User: What is the starting design, and how does it sit on its target?

The target, an XRE family transcriptional regulator from Bifidobacterium pseudolongum: MSETTTVSFRTDREVKEEAKALFESMGMDLSTALNVFLRQSILDNGMPFTIMRERPANIKARRQVDSA

The starting antibody Fv: VH: QVQLVQSGAEVRKPGASVKVSCKASGDSINYEPFSWVRQAPGQGLEWMGSILSVLDITAYAQKFQGRVTITADESTSTAYMELSSLRSEDTAIYYCARLDFGKLAWGSWGKGTLVTVSS VL: DIQMTQSPSTLSASIGDRVTITCRASEGIFIFSAWYQQKPGKAPKLLIYKASRLQSGAPSRFSGSGSGTDFTLTISSLQPDDFATYYCQQAYKRPQTFGGGTKLEIK

The predicted pose of the binder on its target:
């Protein structure tokens, strides 16, 4: 049987609440979504998505992030 | 601009099952959640459950847990809702609806499928 | 489950009136509410998302407001096309429940 432990971190409240609502709309708890991220990162040996930064000139033109 | 085309009306007897389909025209169904919402005659809207097929995730309202199965066929861009052990109070219009992630709201709806359960 | 208590259940109003419909969540949902319009024999149509954002194509006389537990839909000047049933929905936590509806009738 696997042992479990708690991970805690601080983040912006508005980011947390919107992310929670987003993952709930996908059928997941926020904790489930974060565990998926951790496991996928381990499988990919890195970040499981393309990291993008928005520049002021590109604020209106977002591209879909490729999924892992 | 996605259109959701639902299967035709169904009549069933109590105790039977029914399976309703919802085809998404013009887009794949696998990257956005699809939900099933029902409306009994003269009543309000009731969320039944959802599927996000790219992650193989389903979720069900507790009231329907054990009686509803929501699936998707990615090759035909079609979602399905099957409701078993039908009762007369399951008579309703069953809608499929697609979530818009940027809005966190259901922006596209099928026209509904009437399911009548009668002896 | 989060309950969405919508009031009034029926509202009679005249063309040109300002109409307000309210919805209260049983626990905080931040800004994650939506409003839908439904006409007889038709599917619901999204009007407002994230409490106050107007859906593309919805008439500008519709507006939404609120955060936390208390939300409102306002029609600034009622038109004939607005006689319908209106539903709020919370989009914060599963199951994403609907309010009981408000039937808006011509006076």
């Amino acid at each position: 049987m696997s042992e479990t432990t708690t991970v805690s971190f601080r983040t912006d409240r508005e980011v947390k609440e919107e992310a929670k609502a987003l993952f709930e709309s996908m059928g997941m708890d926020l904790s489930t979504a974060l565990n998926v991220f951790l496991r996928q990162s381990i499988l990919d040996n890195g970040m499981p998505f393309t990291i993008m930064r928005e520049r002021p000139a590109n604020i209106k033109a977002r591209r879909q992030v490729d999924s892992a | 601009q996605v259109q959701l085309v639902q299967s035709g009306a169904e009549v069933r007897k109590p105790g039977a099952s029914v399976k309703v389909s919802c085809k998404a025209s013009g887009d794949s169904i696998n990257y956005e959640p699809f939900s099933w919402v029902r409306q009994a005659p003269g009543q309000g809207l009731e969320w039944m459950g959802s599927i996000l097929s790219v992650l193989d995730i389903t979720a069900y309202a507790q009231k329907f847990q054990g009686r509803v199965t929501i699936t998707a066929d990615e090759s035909t861009s079609t979602a399905y809702m099957e409701l078993s052990s039908l009762r007369s109070e399951d008579t309703a219009i069953y809608y499929c609806a697609r979530l818009d992630f940027g809005k966190l709201a259901w922006g596209s709806w099928g026209k509904g499928t009437l399911v009548t359960v009668s002896s | 489950d989060i309950q969405m208590t919508q009031s009034p259940s029926t509202l009679s109003a005249s063309i040109g009136d300002r109409v307000t419909i309210t919805c209260r969540a049983s626990e905080g949902i931040f800004i994650f509410s939506a409003w839908y319009q439904q006409k007889p024999g038709k599917a619901p149509k999204l009007l407002i998302y994230k409490a106050s954002r107007l859906q593309s194509g919805a008439p500008s006389r519709f507006s939404g407001s609120g955060s936390g537990t208390d939300f409102t839909l306002t029609i600034s000047s009622l038109q004939p096309d607005d006689f319908a049933t209106y539903y709020c929905q919370q989009a914060y936590k599963r199951p994403q429940t609907f309010g009981g509806g408000t039937k808006l009738e011509i006076k």

Expert: It has no reliable placement on the target. All structures and effects on binding here are computed, not measured. Numbering runs sequentially along each chain, and residues marked heavy or light are the antibody's.

User: The first mutant has heavy F101Y in CDR-H3 and light Y92N in CDR-L3, neither with known contacts. Should it keep, gain or lose binding?

Expert: It is predicted to lose binding. One swap adds a hydroxyl and the other removes a ring, but with no settled pose, contacts cannot explain the drop.

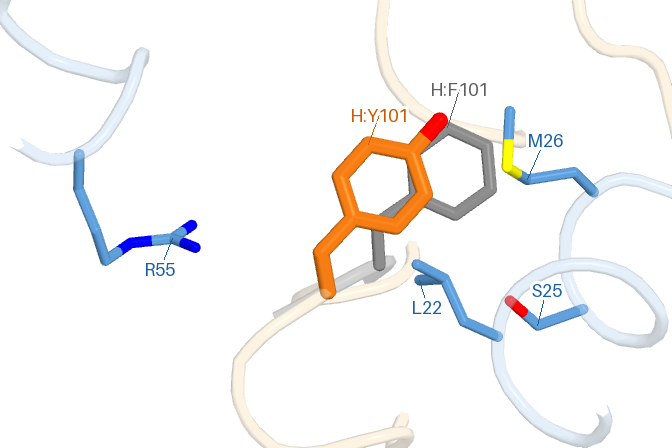
Heavy F101Y near target Leu22, Ser25, Met26 and Arg55, with the old side chain gray, the new one orange and target residues blue. The close-ups each come from a single predicted structure, whose polar contacts are dashed; only those that persist from model to model count as bonds in the text.

User: Say whether heavy F101Y with light K50H, in CDR-L2, hurts or helps the still unplaced starting design.

Expert: It is predicted to hurt, and the placement stays uncertain. Both mutants share heavy Tyr101, which casts suspicion on the hydroxyl without isolating it.

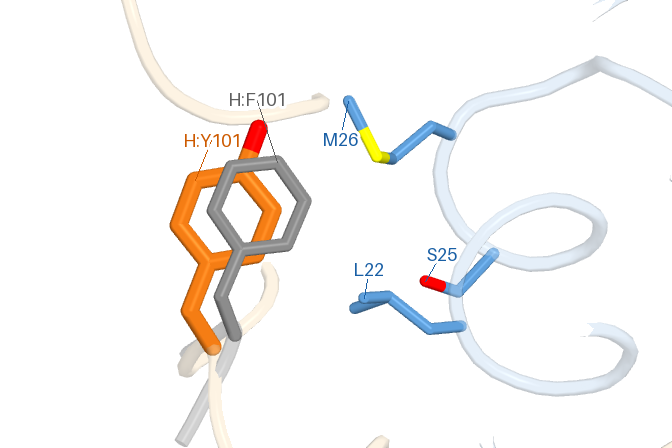
Heavy F101Y near target Leu22, Ser25 and Met26.

User: Is the starting design with light F32Y, in CDR-L1, and light K50G predicted to be the better binder? Neither position has defined contacts.

Expert: No, predicted worse. Glycine removes a positive charge and tyrosine adds polarity, but without a dependable pose the cause is unclear.

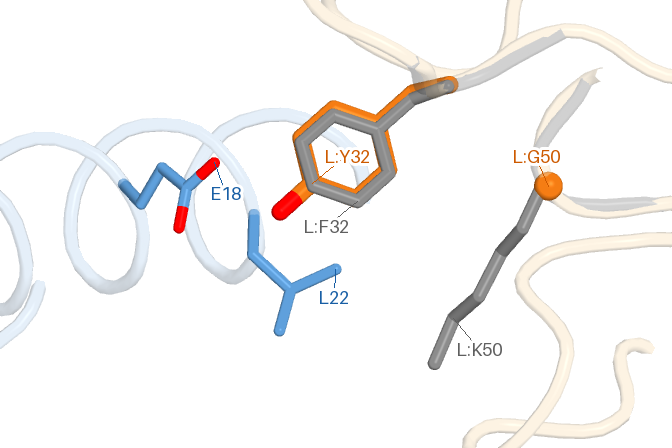
Light F32Y and K50G near target Glu18 and Leu22.

User: How would you describe the impact of heavy L52F, in CDR-H2, and light K93E, in CDR-L3, on that same unplaced design?

Expert: Positive, the predictions say, and a clear pose emerges. Heavy Phe52 rests against target Met26, and light Glu93 forms a salt bridge with target Lys20. The ring probably suits methionine's flexible, nonpolar chain, while the charge reversal may turn repulsion into attraction. This becomes the current lead, and new mutants build on it.

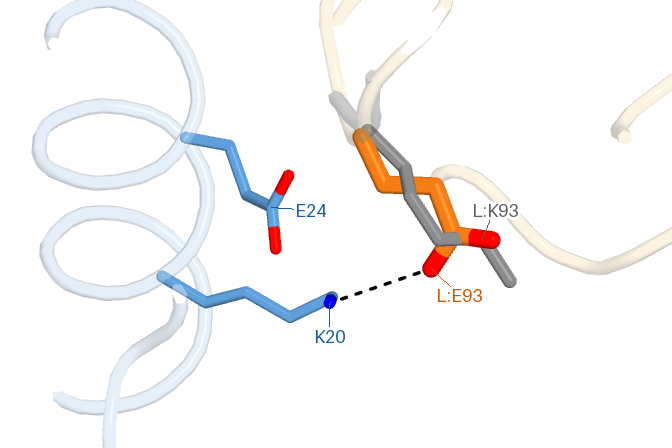
Light K93E near target Lys20 and Glu24.

User: Heavy Leu99 lies against target Ser25, and heavy Phe101 against target Leu22 and Met26. Are heavy L99N and F101L likely to hurt?

Expert: No, predicted binding stays about the same. Heavy Leu101 covers the same two residues, suggesting that another hydrophobic side chain can serve. Heavy Asn99 only grazes target Ser25, and heavy Ile57 loses target Met28. Neither swap is kept.

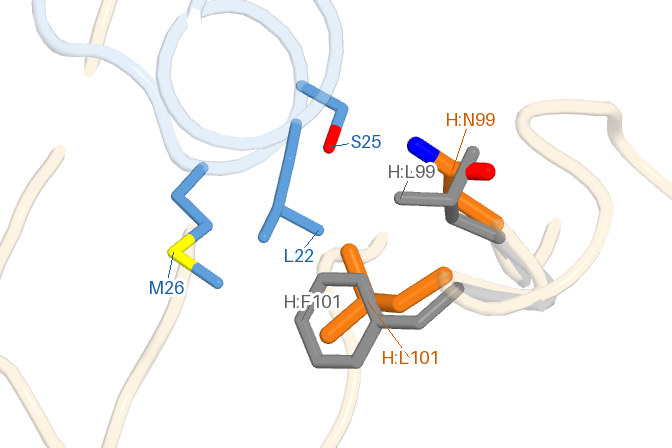
Heavy F101L and L99N near target Leu22, Ser25 and Met26.

User: Light Ala91 skims target Ala21. Light Arg94 has a salt bridge and a backbone hydrogen bond to target Glu24, bonds to the Gly27 backbone, and packs against both and Met28. Do light A91V and R94L keep, gain or lose binding?

Expert: They are expected to keep it, so the current lead stands. Light Val91 still only skims target Ala21. Light Leu94 retains the backbone bond to target Glu24 and packing on Glu24 and Gly27, which may be enough without arginine's other contacts.

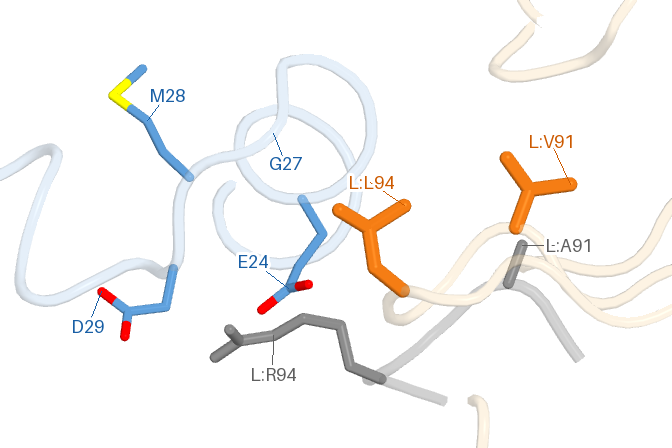
Light R94L and A91V near target Glu24, Gly27, Met28 and Asp29.

User: Heavy Phe101 covers target Leu22 and Met26, while light Tyr92 hydrogen-bonds to target Glu17 and leans on it and Lys20. Do heavy F101W and light Y92D hurt or help?

Expert: They are predicted to hurt badly, leaving no reliable pose. Tryptophan may be too large, and aspartate would replace a hydrogen-bond donor with a negative charge beside target Glu17. Either could be responsible.

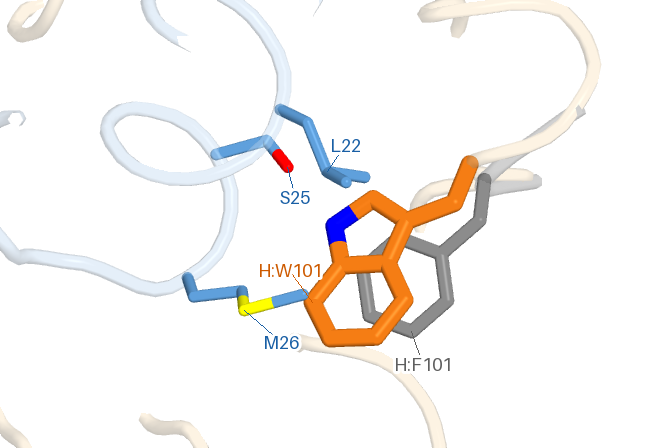
Heavy F101W near target Leu22, Ser25 and Met26.

User: Light Ala91 brushes target Ala21, and light Gln96 brushes target Glu24 and Ser25. Is the mutant with light A91L and Q96F predicted to be the better binder?

Expert: Yes, predicted better, and it becomes the current lead. Light Phe96 packs against target Glu24 and Ser25, plausibly filling space that glutamine left open, though light Arg94 loses its packing on Glu24. Light Leu91 still hardly reaches target Ala21, but an indirect contribution is possible.

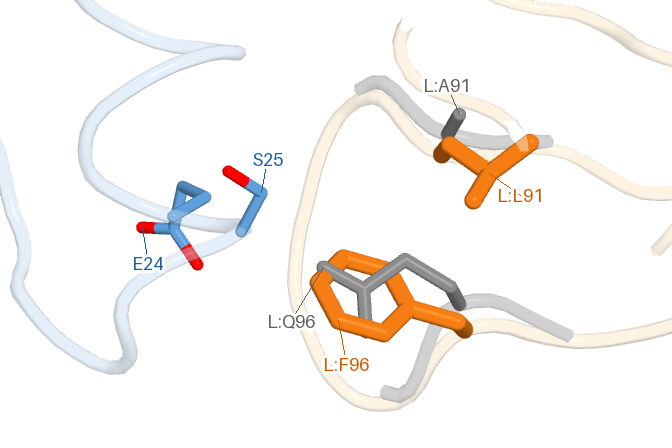
Light Q96F and A91L near target Glu24 and Ser25.

User: Heavy Tyr31 contacts target Ile59, Lys60 and Arg63, hydrogen-bonding to the last. Heavy Pro33 grazes target Ser25 and Met26, heavy Val54 meets target Arg63, and light Arg94 holds target Glu24, Gly27 and Met28. What is the impact of heavy Y31N, P33G and V54Y with light R94T?

Expert: Strongly negative in the prediction, with no settled pose. Losing the tyrosine ring and loosening CDR-H1 with glycine are plausible causes, but four simultaneous swaps prevent assigning blame.

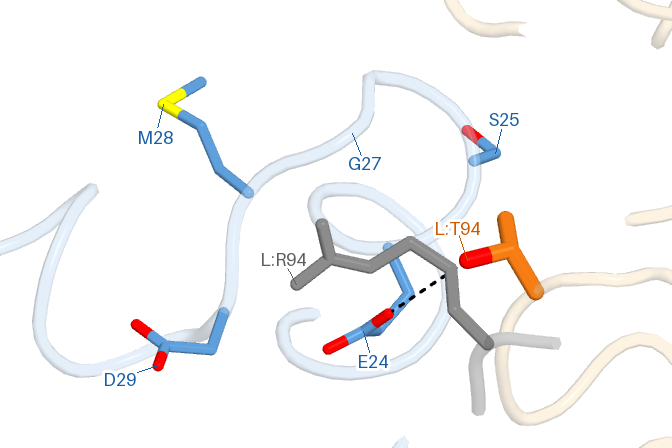
Light R94T near target Glu24, Ser25, Gly27, Met28 and Asp29.

User: Heavy Leu104 sits on target Ala21 and Leu22, and light Phe30 on target Glu14 and Glu17. Are heavy L104R and light F30P likely to hurt?

Expert: Yes, predicted binding falls. Heavy Arg104 keeps the packing and adds a salt bridge to target Glu18 and a hydrogen bond to its backbone. However, light Pro30 loses target Glu14, and light Tyr92 loses its bond to target Glu17. Those losses may outweigh the new charge pair.

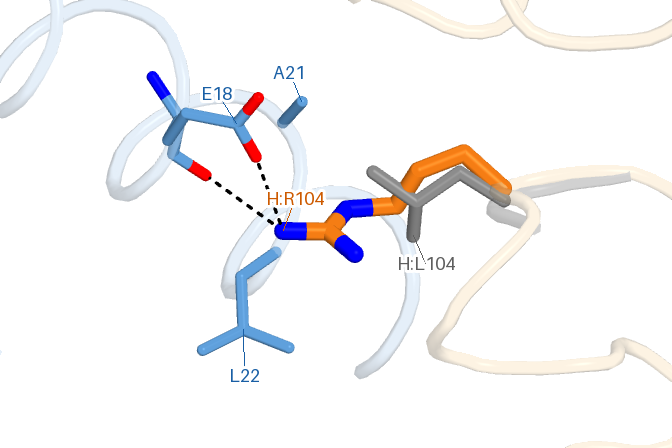
Heavy L104R near target Glu18, Ala21 and Leu22.

User: Light Arg94 engages target Glu24, Gly27 and Met28, and light Phe96 lies on target Glu24 and Ser25. Do light R94K and F96Y keep, gain or lose binding?

Expert: They are predicted to lose a great deal. Light Lys94 keeps both bonds to target Glu24 but loses the Gly27 hydrogen bond and Met28. Light Tyr96 trades packing for hydrogen bonds to the backbone of target Glu24 and Ser25. Light Glu93 gains contact with target Glu24, while heavy Tyr31 stops packing on target Arg63. Since leucine was tolerated at light 94, I suspect the tyrosine, whose hydroxyl may be costly to bury.

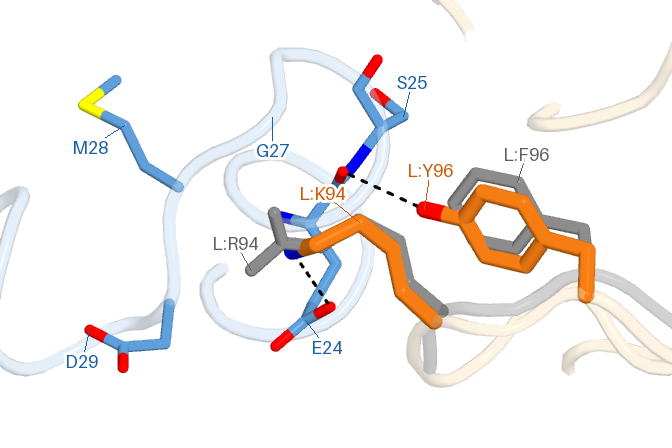
Light R94K and F96Y near target Glu24, Ser25, Gly27, Met28 and Asp29.

User: On the target, heavy Tyr31 meets Ile59, Lys60 and Arg63, heavy Phe101 covers Leu22 and Met26, light Leu91 skims Ala21, and light Phe96 covers Glu24 and Ser25. Do heavy Y31R and F101L with light L91K and F96W hurt or help?

Expert: They hurt predicted binding. Heavy Leu101 and light Trp96 preserve the packing, and light Lys91 just grazes target Ala21 and Ser25. Heavy Arg31 makes no lasting contact, perhaps repelled by target Lys60 and Arg63. That is the most visible loss, though not a proven cause.

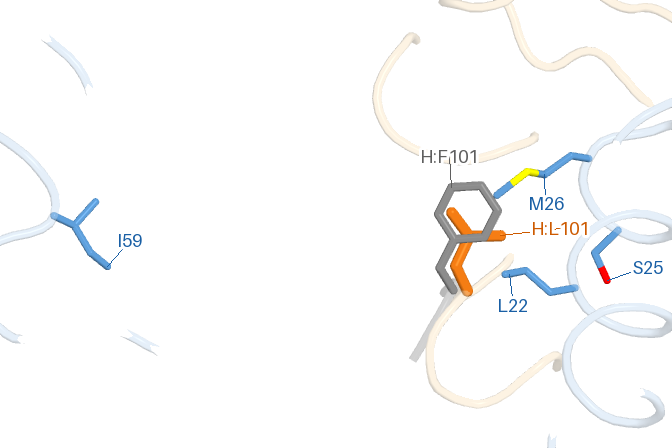
Heavy F101L near target Leu22, Ser25, Met26 and Ile59.

User: Heavy Val54 touches target Arg63, and heavy Leu99 touches target Ser25. Do heavy V54K and L99N give a better predicted binder?

Expert: Yes, predicted better, making this the current lead. Heavy Lys54 forms a salt bridge with target Asp66, and heavy Asp27 gains one with target Arg63. Heavy Asn99 barely reaches target Ser25, while heavy Pro33 settles on Ser25 and Met26, and heavy Phe101 leaves target Leu22 and Met26. The charge pairs may explain the gain, since L99N appeared earlier in a neutral mutant.

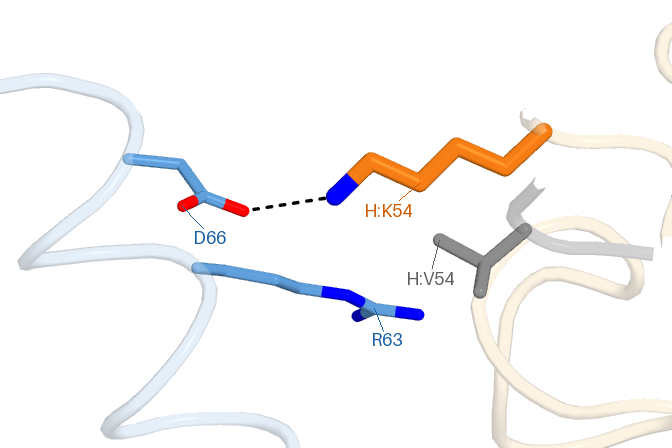
Heavy V54K near target Arg63 and Asp66.

User: Heavy Ser28, heavy Leu55 and light Leu91 graze target Arg63, Met28 and Ala21, respectively. Light Phe32 lies across target Glu17, Glu18 and Ala21. What is the impact of heavy S28F and L55V with light F32W and L91E?

Expert: Strongly negative, as modelled, and the pose becomes uncertain. Tryptophan could crowd the target helix, and glutamate adds charge near an already acidic surface, but no swap is isolated.

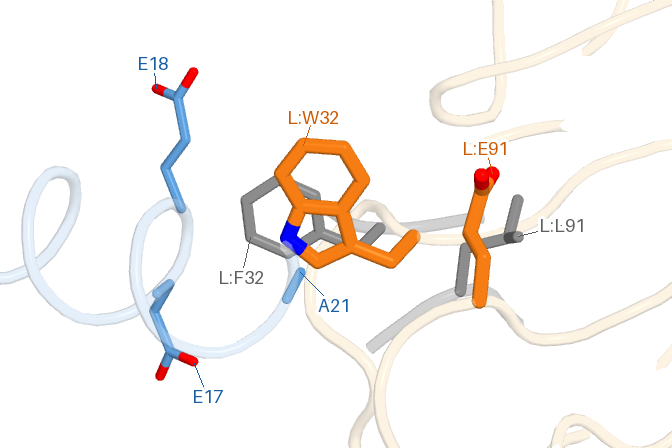
Light F32W and L91E near target Glu17, Glu18 and Ala21.

User: Heavy Ser28 skims target Arg63, and light Tyr92 bonds to target Glu17 while packing on it and Lys20. Are heavy S28T and light Y92F likely to hurt?

Expert: Yes, they are expected to hurt. Light Phe92 keeps the packing but has no hydroxyl to offer target Glu17, a plausible cause. Heavy Thr28 also makes no stable contact, and heavy Phe101 loses contacts it had with target Pro56 and Asn58.

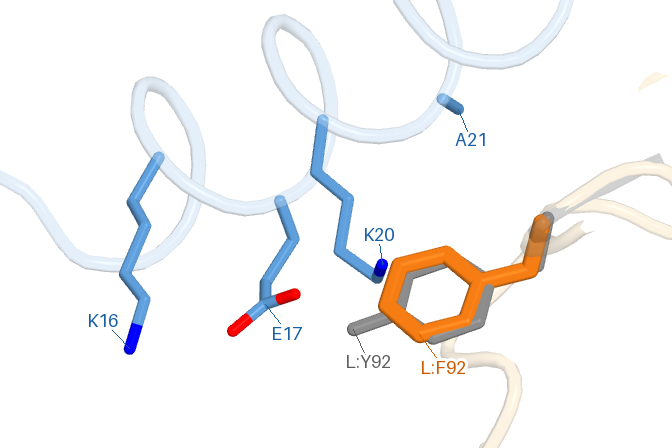
Light Y92F near target Lys16, Glu17, Lys20 and Ala21.

User: Heavy Asp27 pairs with target Arg63, heavy Phe52 rests on target Met26, light Leu91 brushes target Ala21, and light Arg94 holds target Glu24, Gly27 and Met28. Do heavy D27E and F52R with light L91R and R94I keep, gain or lose binding?

Expert: They are predicted to lose it heavily, with no dependable pose. Two arginines replace hydrophobic residues beside nonpolar target side chains, which probably fits poorly, though the other swaps may contribute.

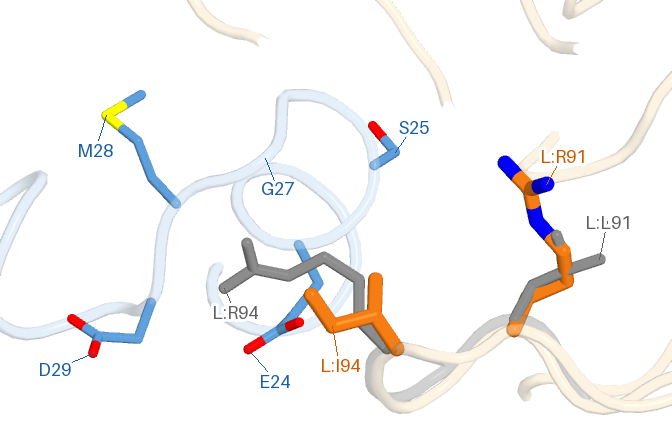
Light R94I and L91R near target Glu24, Ser25, Gly27, Met28 and Asp29.

User: Light Glu93 packs and forms a salt bridge with target Lys20, and light Phe96 covers target Glu24 and Ser25. Do light E93Y and F96Y hurt or help?

Expert: They hurt predicted binding severely. Light Tyr93 gives up the salt bridge and lies on target Glu24, while light Tyr96 again exchanges packing for backbone hydrogen bonds. Light Tyr92 gains a bond to target Lys20 and light Arg94 packs on target Glu24, but heavy Lys54 loses target Asp66 and heavy Phe101 loses target Pro56 and Asn58. The missing charge pairs and the added hydroxyl at light 96 are plausible causes.

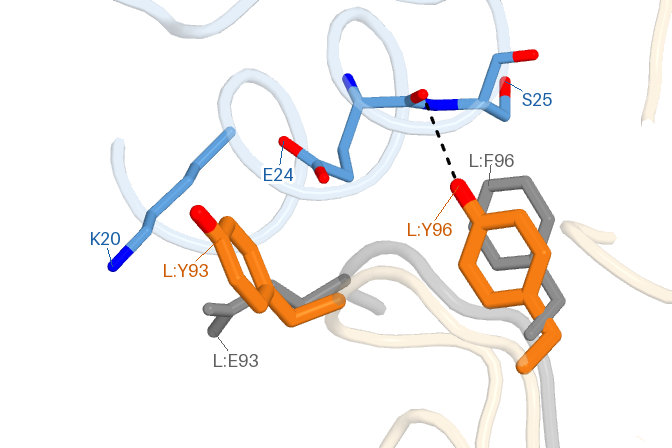
Light F96Y and E93Y near target Lys20, Glu24 and Ser25.

User: Heavy Asn99 grazes target Ser25, while heavy Asn30, Phe34 and Lys103 make no lasting contact. Do heavy N30Y, F34I, N99H and K103R give a better predicted binder?

Expert: Yes, predicted better, and all four are kept. Heavy His99 packs on target Ser25 and hydrogen-bonds to its backbone, while the other three remain out of steady contact. Heavy Phe101 returns to target Leu22 and Met26, although heavy Asp27 loses its salt bridge and heavy Pro33 its packing. Histidine's polar ring may suit this helix end, but indirect effects could also matter.

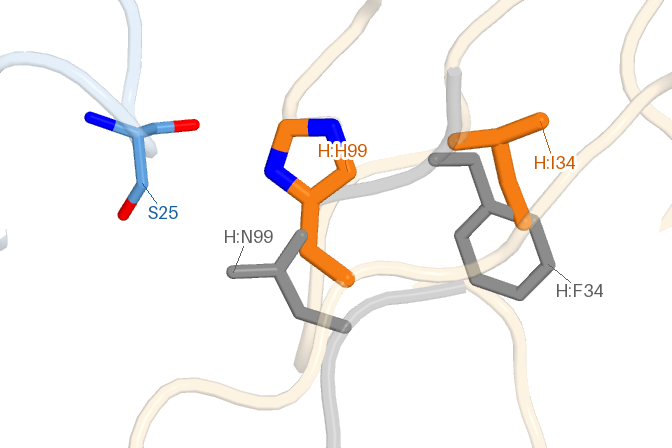
Heavy N99H and F34I near target Ser25.

User: Which design is best overall, and what does this target want?

Expert: That last mutant, with a confident pose and far better predicted binding than the start. It carries heavy N30Y, F34I, L52F, V54K, L99H and K103R, and light A91L, K93E and Q96F.

Its sequence: VH: QVQLVQSGAEVRKPGASVKVSCKASGDSIYYEPISWVRQAPGQGLEWMGSIFSKLDITAYAQKFQGRVTITADESTSTAYMELSSLRSEDTAIYYCARHDFGRLAWGSWGKGTLVTVSS VL: DIQMTQSPSTLSASIGDRVTITCRASEGIFIFSAWYQQKPGKAPKLLIYKASRLQSGAPSRFSGSGSGTDFTLTISSLQPDDFATYYCQQLYERPFTFGGGTKLEIK

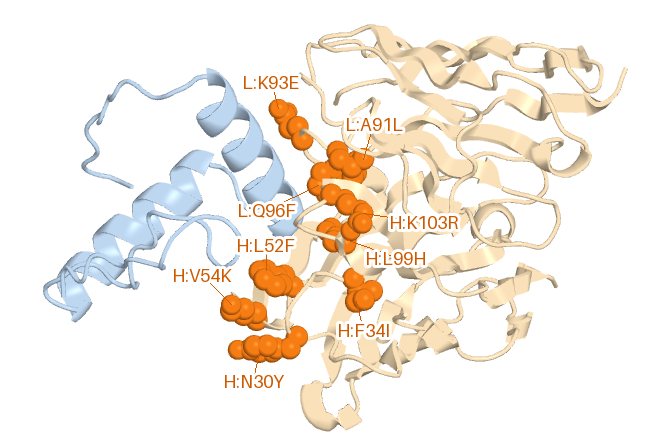
The final complex, with the target pale blue, the antibody pale orange and side chains changed from the start as orange spheres.

The predictions favor covering the target helix from Glu14 to Met26 and the loop through Asp29. Hydrophobic heavy Phe52, Phe101 and Leu104 cover target Ala21, Leu22 and Met26, with leucine apparently tolerated at heavy 101. Heavy Ile57 meets target Gly27, and heavy His99 bonds to the target Ser25 backbone. Light Phe30, Phe32 and Phe96 lay plain aromatic rings along the helix.

Around that packing, they favor matched polar partners: light Tyr92 for target Glu17, light Lys50 for target Glu18, and light Glu93 for target Lys20. Light Arg94 pairs with target Glu24 and Asp29, though leucine was tolerated there in an earlier design.

Because swaps always came in groups, the cautions are tentative. The predictions disfavor tyrosine at light 96, tyrosine or tryptophan at heavy 101, charge at light 91, and replacing light Tyr92 or Glu93. New polar bonds that come at the expense of ring packing tend to accompany weaker predicted binding.